Biochemist: The target is a carboxypeptidase regulatory-like domain-containing protein from Gemmata, possibly just one domain of it.

Its sequence: MRIWLTMAAVCAALAAAGCGSKRPGEVPVYPVKGRVTFRGEPMPHAVVTFYPLGQPFAQALKCRANADPDGNYRLTTYELNDGAPEGEYGVILYVPPAPPEPHALEVPNPPDRLKGAYLDPAKSKLRYTVRPEPNTINIDLP

The starting design, a 66-residue minibinder: DRELIEMLEKKAERILRRYLKKRGKKVKKIIVLNFYRIGELAFEFLFAVKFKSGKVEPYMVVAEKN

This is the structural model for those sequences.
């Protein structure tokens, strides 16, 4: 909370200084929104992870989202809903059971409604481009 | 709070590895899919676990700062 208020005030002061809102080591991001569907049906609460191609997955900067009840998502990289750097991406998807249920297990593992088809970056074939502009990227699964 | 989240992620992965080892599961790779604040100093982490068998399954772990 001090961080969110301070960031807002600091960003305004930095904008007056000209270079604005970037922190050291961060790259420009561009808004990314879309919807996740499977065979035409929205995938509520899909957990979406974009990972840049052309670099080792473990070191790659990930861009993440949780879809809403209608399957709509907005990517976060550094700040809530800020988007993703431009480039080529693979995507990992997890779709939990809905509605969420109380967990009885010490370490719950609610099954994936997509049956793991997109949980492994070595096997996911989802590919999308983020352009240096606002992006709409719908993820329509067969 | 990046520093807190990074610390708790490492804690959550240790919990998950211990849990899976105790159950005889052979882990090849663990991937953080996302994380969710559930308290002032507590987060729930969502992992994808790739087993040596080739299966990939999701797991959720709560970690908090004591």

How does the binder sit?

Structural biologist: All the structures and binding effects here are computed, with none measured. The binder mainly uses three strands. On the first, the backbone of Leu33 hydrogen-bonds to the target's Thr49 and Arg64. The second sets Leu46 against target Val47 and Tyr94, and the third follows the target loop from Val107 to Pro110. A helix adds contacts through Arg2 and Tyr19.

Biochemist: Call the best design so far the template. Is binding worse or better with methionine in place of Leu33?

Structural biologist: Far worse, by prediction. Besides its backbone bonds, leucine rests against target Ile92, whereas the mutant has no reliable placement. The longer side chain may fit poorly in these surroundings.

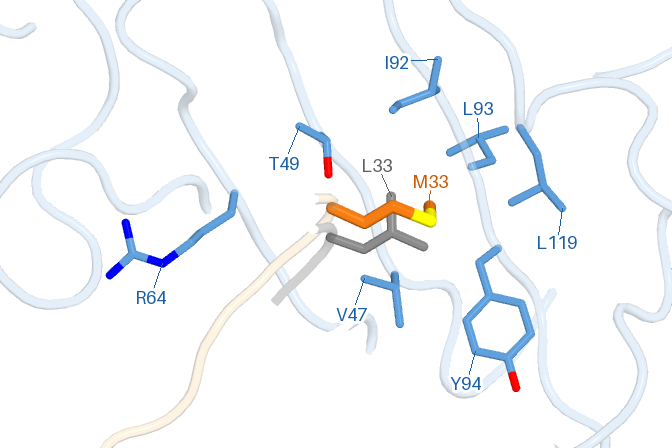
Methionine (orange) in place of Leu33 (gray), with target residues in blue, including Thr49, Arg64 and Ile92. Throughout, dashed lines are the polar contacts of just the one model drawn; the discussion ignores those that don't recur across predictions.

Biochemist: Is aspartate in place of Tyr36 a downgrade or an upgrade?

Structural biologist: A predicted downgrade. Both residues hydrogen-bond to target Asn66, but only tyrosine also packs against it. New contacts elsewhere, with target Val47, Arg64 and Pro100, apparently cannot make up for exchanging a broad ring for a small charged group.

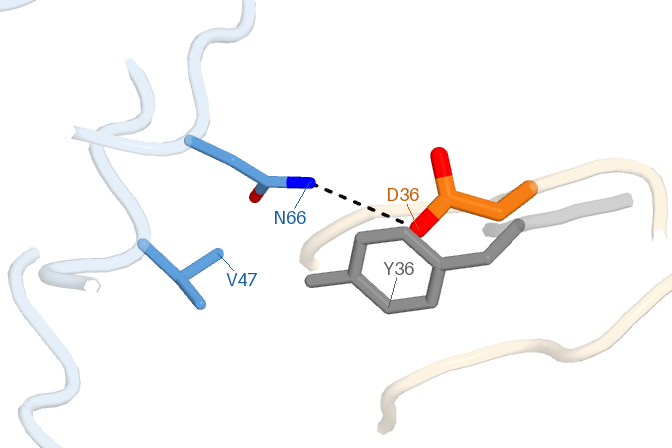
Aspartate in place of Tyr36, with target Val47 and Asn66.

Biochemist: How would you describe the impact of asparagine in place of Tyr59?

Structural biologist: Strongly negative, in the prediction. Tyrosine lies against target Val107 and Asn109, and without it no convincing complex emerges. Asparagine is probably too small and polar to cover that stretch of loop.

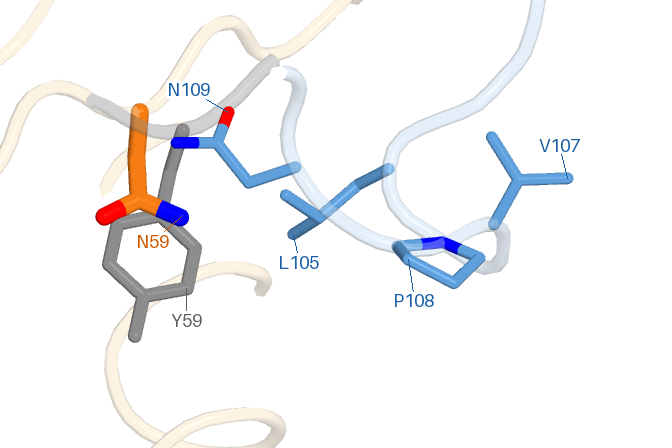
Asparagine in place of Tyr59, with target Val107, Pro108 and Asn109.

Biochemist: Does the mutant with tryptophan in place of Pro58 and isoleucine in place of Val61 outperform the template?

Structural biologist: No, it is predicted to underperform badly. The original residues meet target Tyr94 and Val107, respectively, while the mutant's position is uncertain. Both replacements add bulk to the third strand, and either could be responsible.

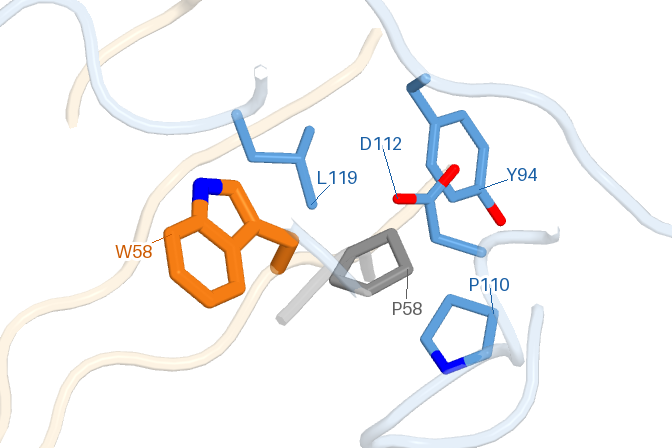
Tryptophan in place of Pro58, with target Tyr94, Pro110 and Leu119.

Biochemist: Where does asparagine in place of Val56 rank?

Structural biologist: Far below the template in modelled binding. Valine nestles against target Leu119 and Asp120; the mutant finds no clear fit. A branched, nonpolar side chain plausibly suits both the strand and the neighbouring leucine better than an amide does.

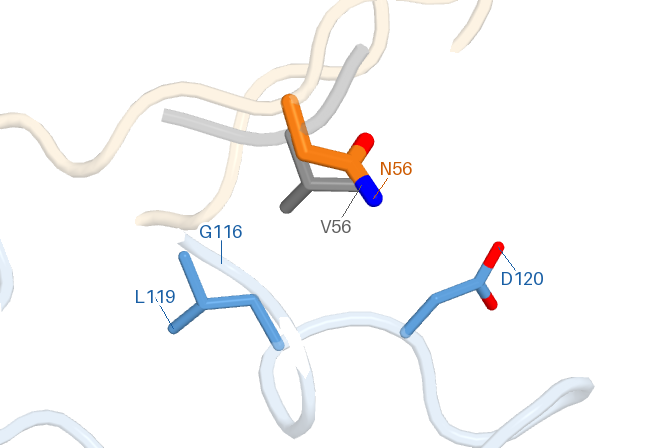
Asparagine in place of Val56, with target Leu119 and Asp120.

Biochemist: Is binding worse or better with histidine in place of Lys50 and glutamine in place of Pro58?

Structural biologist: It is expected to be much worse. Lys50 forms a salt bridge with target Asp120, which the shorter, mostly neutral histidine would struggle to keep, and proline's ring touches target Tyr94. The mutant cannot be placed dependably, and the two effects cannot be separated.

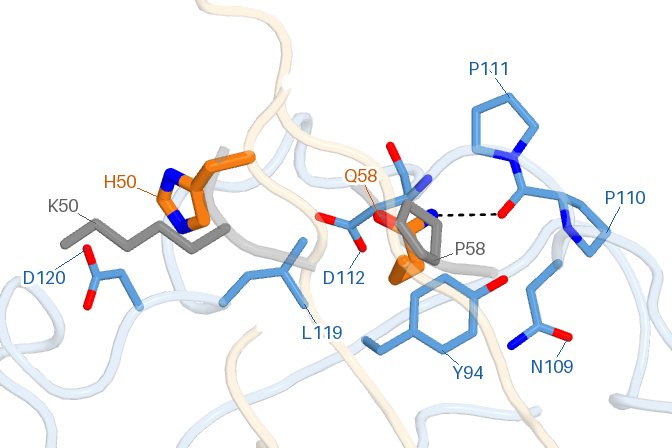
Histidine in place of Lys50 and glutamine in place of Pro58, with target Tyr94 and Asp120.

Biochemist: Should methionine in place of Tyr19, with leucine in place of Glu57, count as a step down or up?

Structural biologist: A long step down, as computed. Tyr19 leans on target Val107, while Glu57 only grazes target Asn109 and Leu119. There is no trustworthy arrangement of the mutant to show which replacement matters.

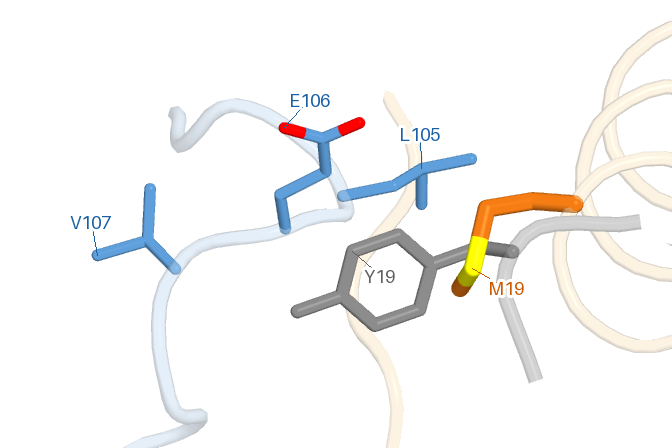
Methionine in place of Tyr19, with target Leu105, Glu106 and Val107.

Biochemist: What is the impact of isoleucine in place of Glu57, on its own?

Structural biologist: The predicted impact is severely negative, with no well-defined complex. Glutamate's marginal contacts do not explain that. Perhaps its charge helps the binder's own fold, or keeps that side of the strand facing water.

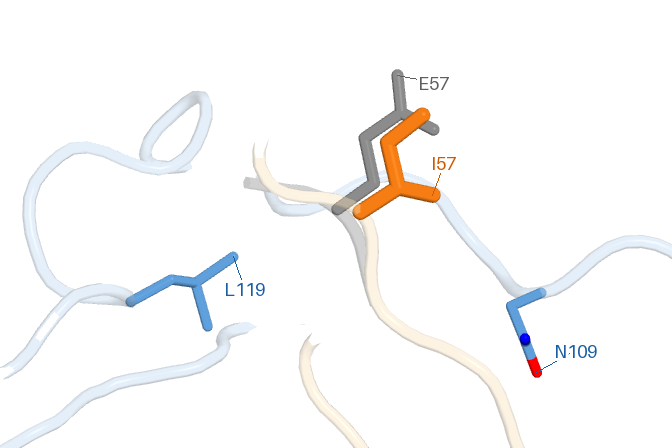
Isoleucine in place of Glu57, with target Asn109 and Leu119.

Biochemist: Does tyrosine in place of Arg2, with glutamine in place of Glu57, beat the template?

Structural biologist: No, its computed binding falls far short, and its docking is unresolved. Tyrosine cannot reproduce arginine's salt bridge to target Glu26. But binder position 57 also loses its charge again, so the bridge cannot be singled out.

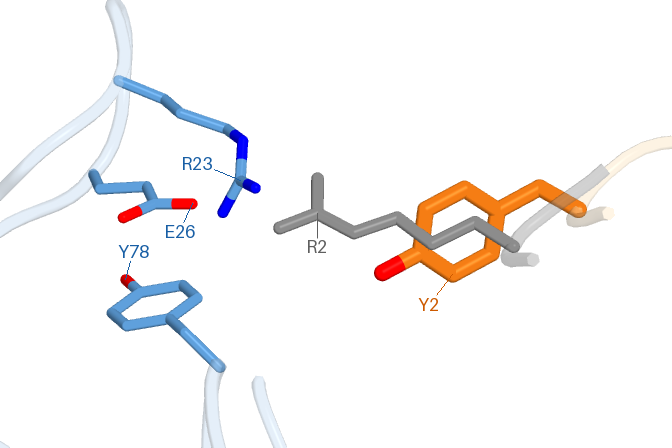
Tyrosine in place of Arg2, with target Arg23 and Glu26.

Biochemist: How does the mutant with histidine in place of Tyr19 and leucine in place of Val32 rank?

Structural biologist: Above the template in predicted binding, so both replacements carry forward. Histidine keeps a ring against target Val107, and leucine, like valine, only brushes target Arg64. These nearly unchanged contacts leave the gain unexplained.

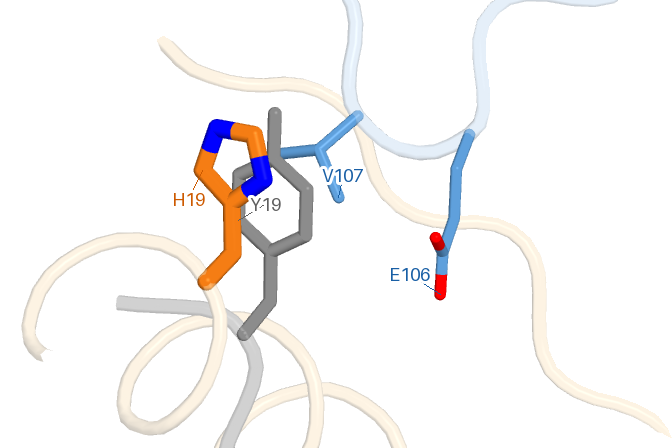
Histidine in place of Tyr19, with target Glu106 and Val107.

Biochemist: On that template, is binding worse or better with methionine in place of Leu33 and valine in place of Leu46?

Structural biologist: Better, by prediction, and both join the template. Leu33 here packs against target Tyr94. Methionine keeps that contact and the backbone bonds, and also reaches target Val47, Ile92, Leu93 and Leu119. Val46 preserves the contacts with target Val47 and Tyr94, while binder Asn34 gains a hydrogen bond to the backbone of target Ala65.

Since methionine alone fares badly in the starting design, the smaller valine may be making room for it. That is an inference, as binder positions 19 and 32 also differ now.

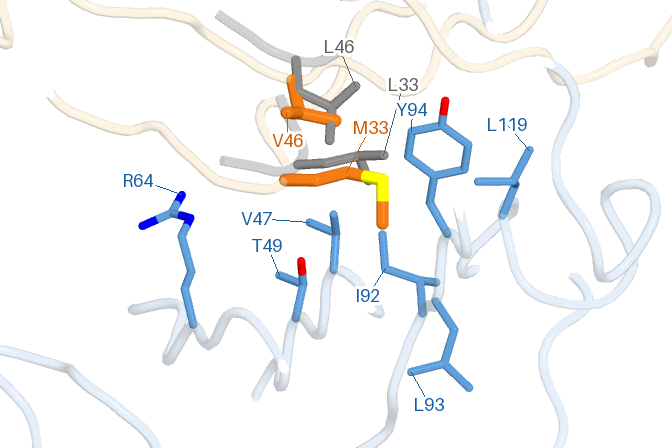
Methionine in place of Leu33 and valine in place of Leu46, with target Val47, Ile92, Tyr94 and Leu119.

Biochemist: Would phenylalanine in place of Met33, with histidine in place of Tyr59, be a downgrade or an upgrade?

Structural biologist: A steep predicted downgrade, with no credible bound arrangement. A rigid ring may not fit where methionine bends among the target's nonpolar residues, or histidine may cover target Val107 and Asn109 less well than tyrosine.

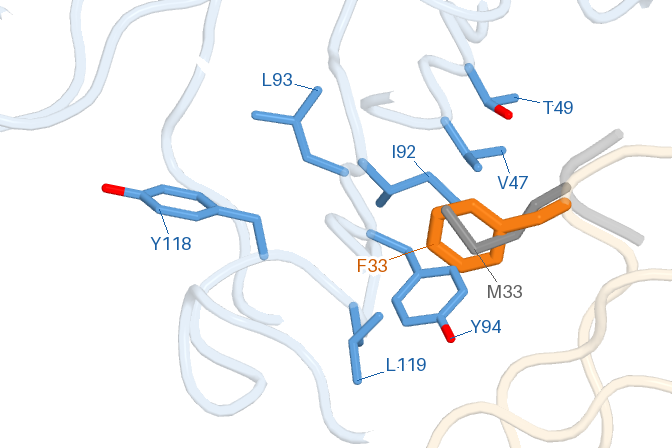
Phenylalanine in place of Met33, with target Val47, Ile92, Tyr94 and Leu119.

Biochemist: How would you describe the effect of tyrosine in place of Ile31?

Structural biologist: Negligible, as modelled, so the template stays. Either residue contacts target Phe57 and Pro121. Shifts elsewhere may cancel out: target Arg64 gains a hydrogen bond from binder Asn34 but loses one from Met33, and binder His19 trades target Val107 for Leu105.

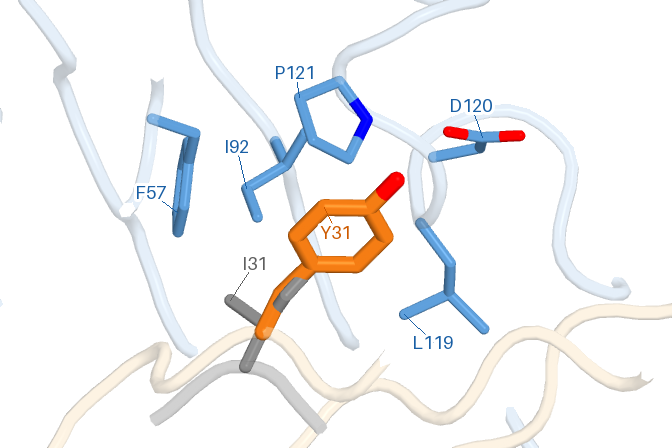
Tyrosine in place of Ile31, with target Phe57 and Pro121.

Biochemist: Does methionine in place of Ile38 outperform the template?

Structural biologist: No, they are expected to bind alike, and isoleucine remains. Both offer a nonpolar surface to target Pro102. Binder Val61 picks up contact with target Val107, without evident benefit.

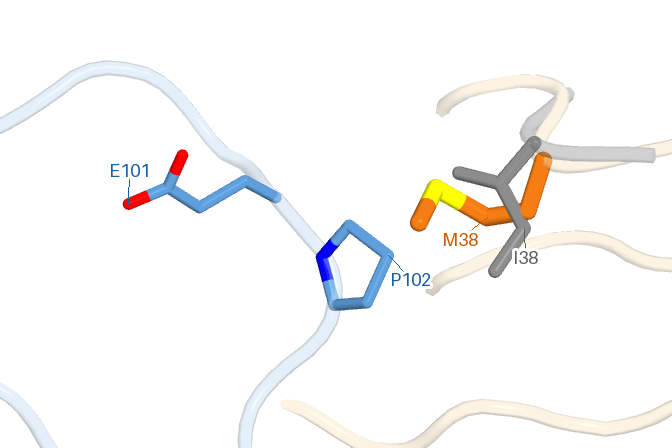
Methionine in place of Ile38, with target Glu101 and Pro102.

Biochemist: Where would you rank alanine in place of Met33?

Structural biologist: Far below the template in computed binding. Alanine retains the backbone bond to target Thr49, but loses the one to Arg64 and all the packing against Val47, Ile92, Leu93, Tyr94 and Leu119. Binder Asn34 and Phe35 gain contacts, yet these seem a poor substitute for filling that hydrophobic patch.

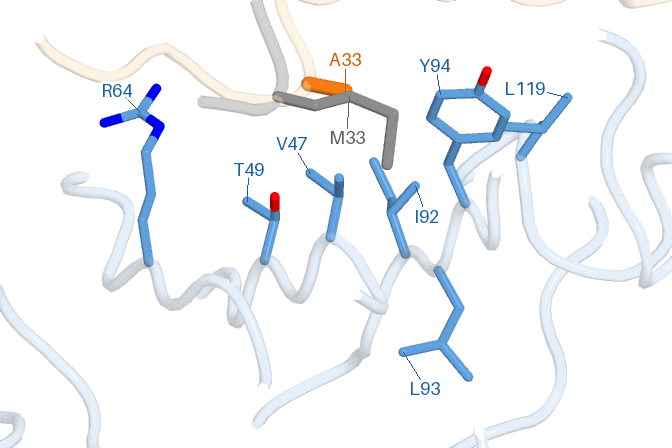
Alanine in place of Met33, with target Thr49, Ile92, Tyr94 and Leu119.

Biochemist: Is binding worse or better with phenylalanine in place of Pro58 and isoleucine in place of Met60?

Structural biologist: Far worse, the prediction says, and how the mutant sits is unclear. Pro58 touches target Tyr94 and Leu119. Met60 lies against target Tyr94, Pro96 and Pro110, and bonds backbone to backbone with Pro108. Extra bulk or branching could upset this fit, though neither replacement is isolated.

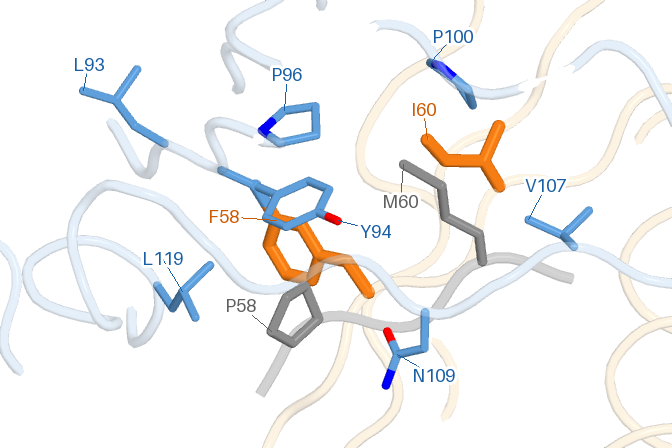
Phenylalanine in place of Pro58 and isoleucine in place of Met60, with target Tyr94, Pro96 and Leu119.

Biochemist: Should leucine in place of Glu44 be considered a downgrade or an upgrade?

Structural biologist: A predicted upgrade, and this mutant becomes the template. Glutamate hardly reaches target Pro100, whereas leucine packs against both Pro100 and Glu101. A nonpolar side chain probably suits the proline ring and avoids putting negative charge near another glutamate. Binder Leu32 also gains packing and a backbone hydrogen bond with target Arg64.

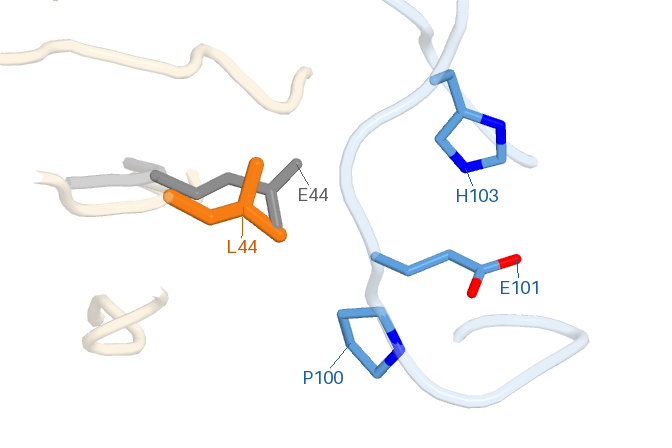
Leucine in place of Glu44, with target Pro100 and Glu101.

Biochemist: What is the impact of lysine in place of Arg2 together with valine in place of Ile31?

Structural biologist: Negative, as computed. Arginine bridges to target Glu26 and lies against Arg23 despite their like charges; lysine holds no lasting contact. Valine keeps target Phe57 but loses Pro121, and binder Asn34 loses its bond to target Ala65. Shorter reach at either position could account for it.

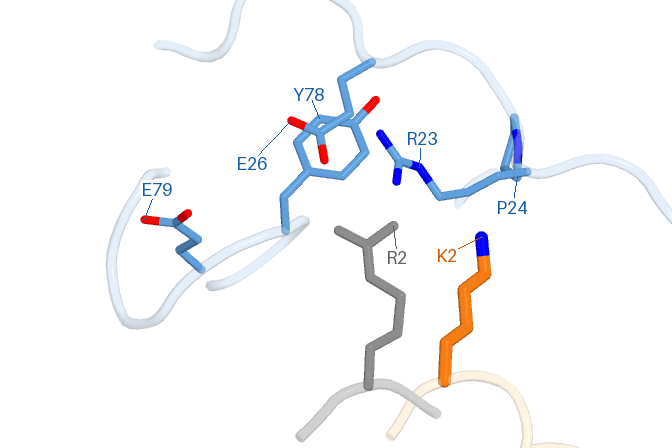
Lysine in place of Arg2, with target Arg23 and Glu26.

Biochemist: Which design comes out best overall?

Structural biologist: The one carrying His19, Leu32, Met33, Leu44 and Val46. It is predicted to bind far better than the starting design, with a confidently modelled interface.

Its sequence: DRELIEMLEKKAERILRRHLKKRGKKVKKIILMNFYRIGELAFLFVFAVKFKSGKVEPYMVVAEKN

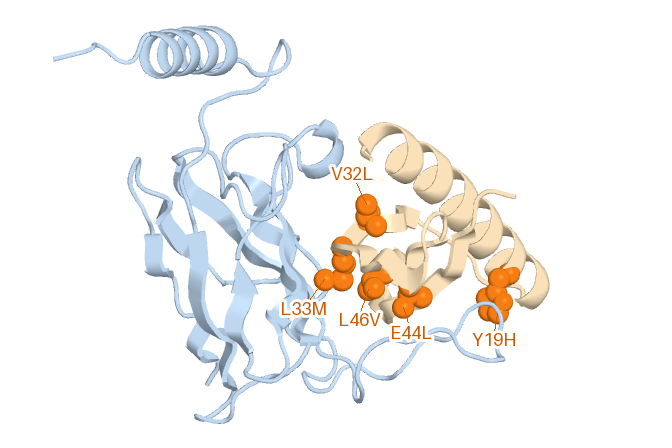
The final complex, with the target pale blue, the binder pale orange and side chains that differ from the start as orange spheres.

Biochemist: So what does this target want from a binder?

Structural biologist: The predictions favor a first strand whose backbone bonds to target Thr49, Arg64 and Asn66. They favor a long, flexible, nonpolar residue at binder position 33, reaching target Ile92 to Tyr94 and Leu119, in company with a compact valine at 46. Leucine at 44 suits the target's proline-rich loop, and His19 with Leu32 helps as a pair. Binder positions 31 and 38 tolerate tyrosine and methionine, respectively.

They also favor keeping the binder's rings at Tyr36 and Tyr59, nonpolar Val56, and Glu57 despite its scant contact. Arg2 and Lys50, which pair with target acids, look worth keeping along with Pro58 and Met60, though that evidence comes only from paired replacements. They argue against small polar residues at 36, 56 and 59, a hydrophobic residue at 57, and either shrinking position 33 or changing it without regard to its neighbours.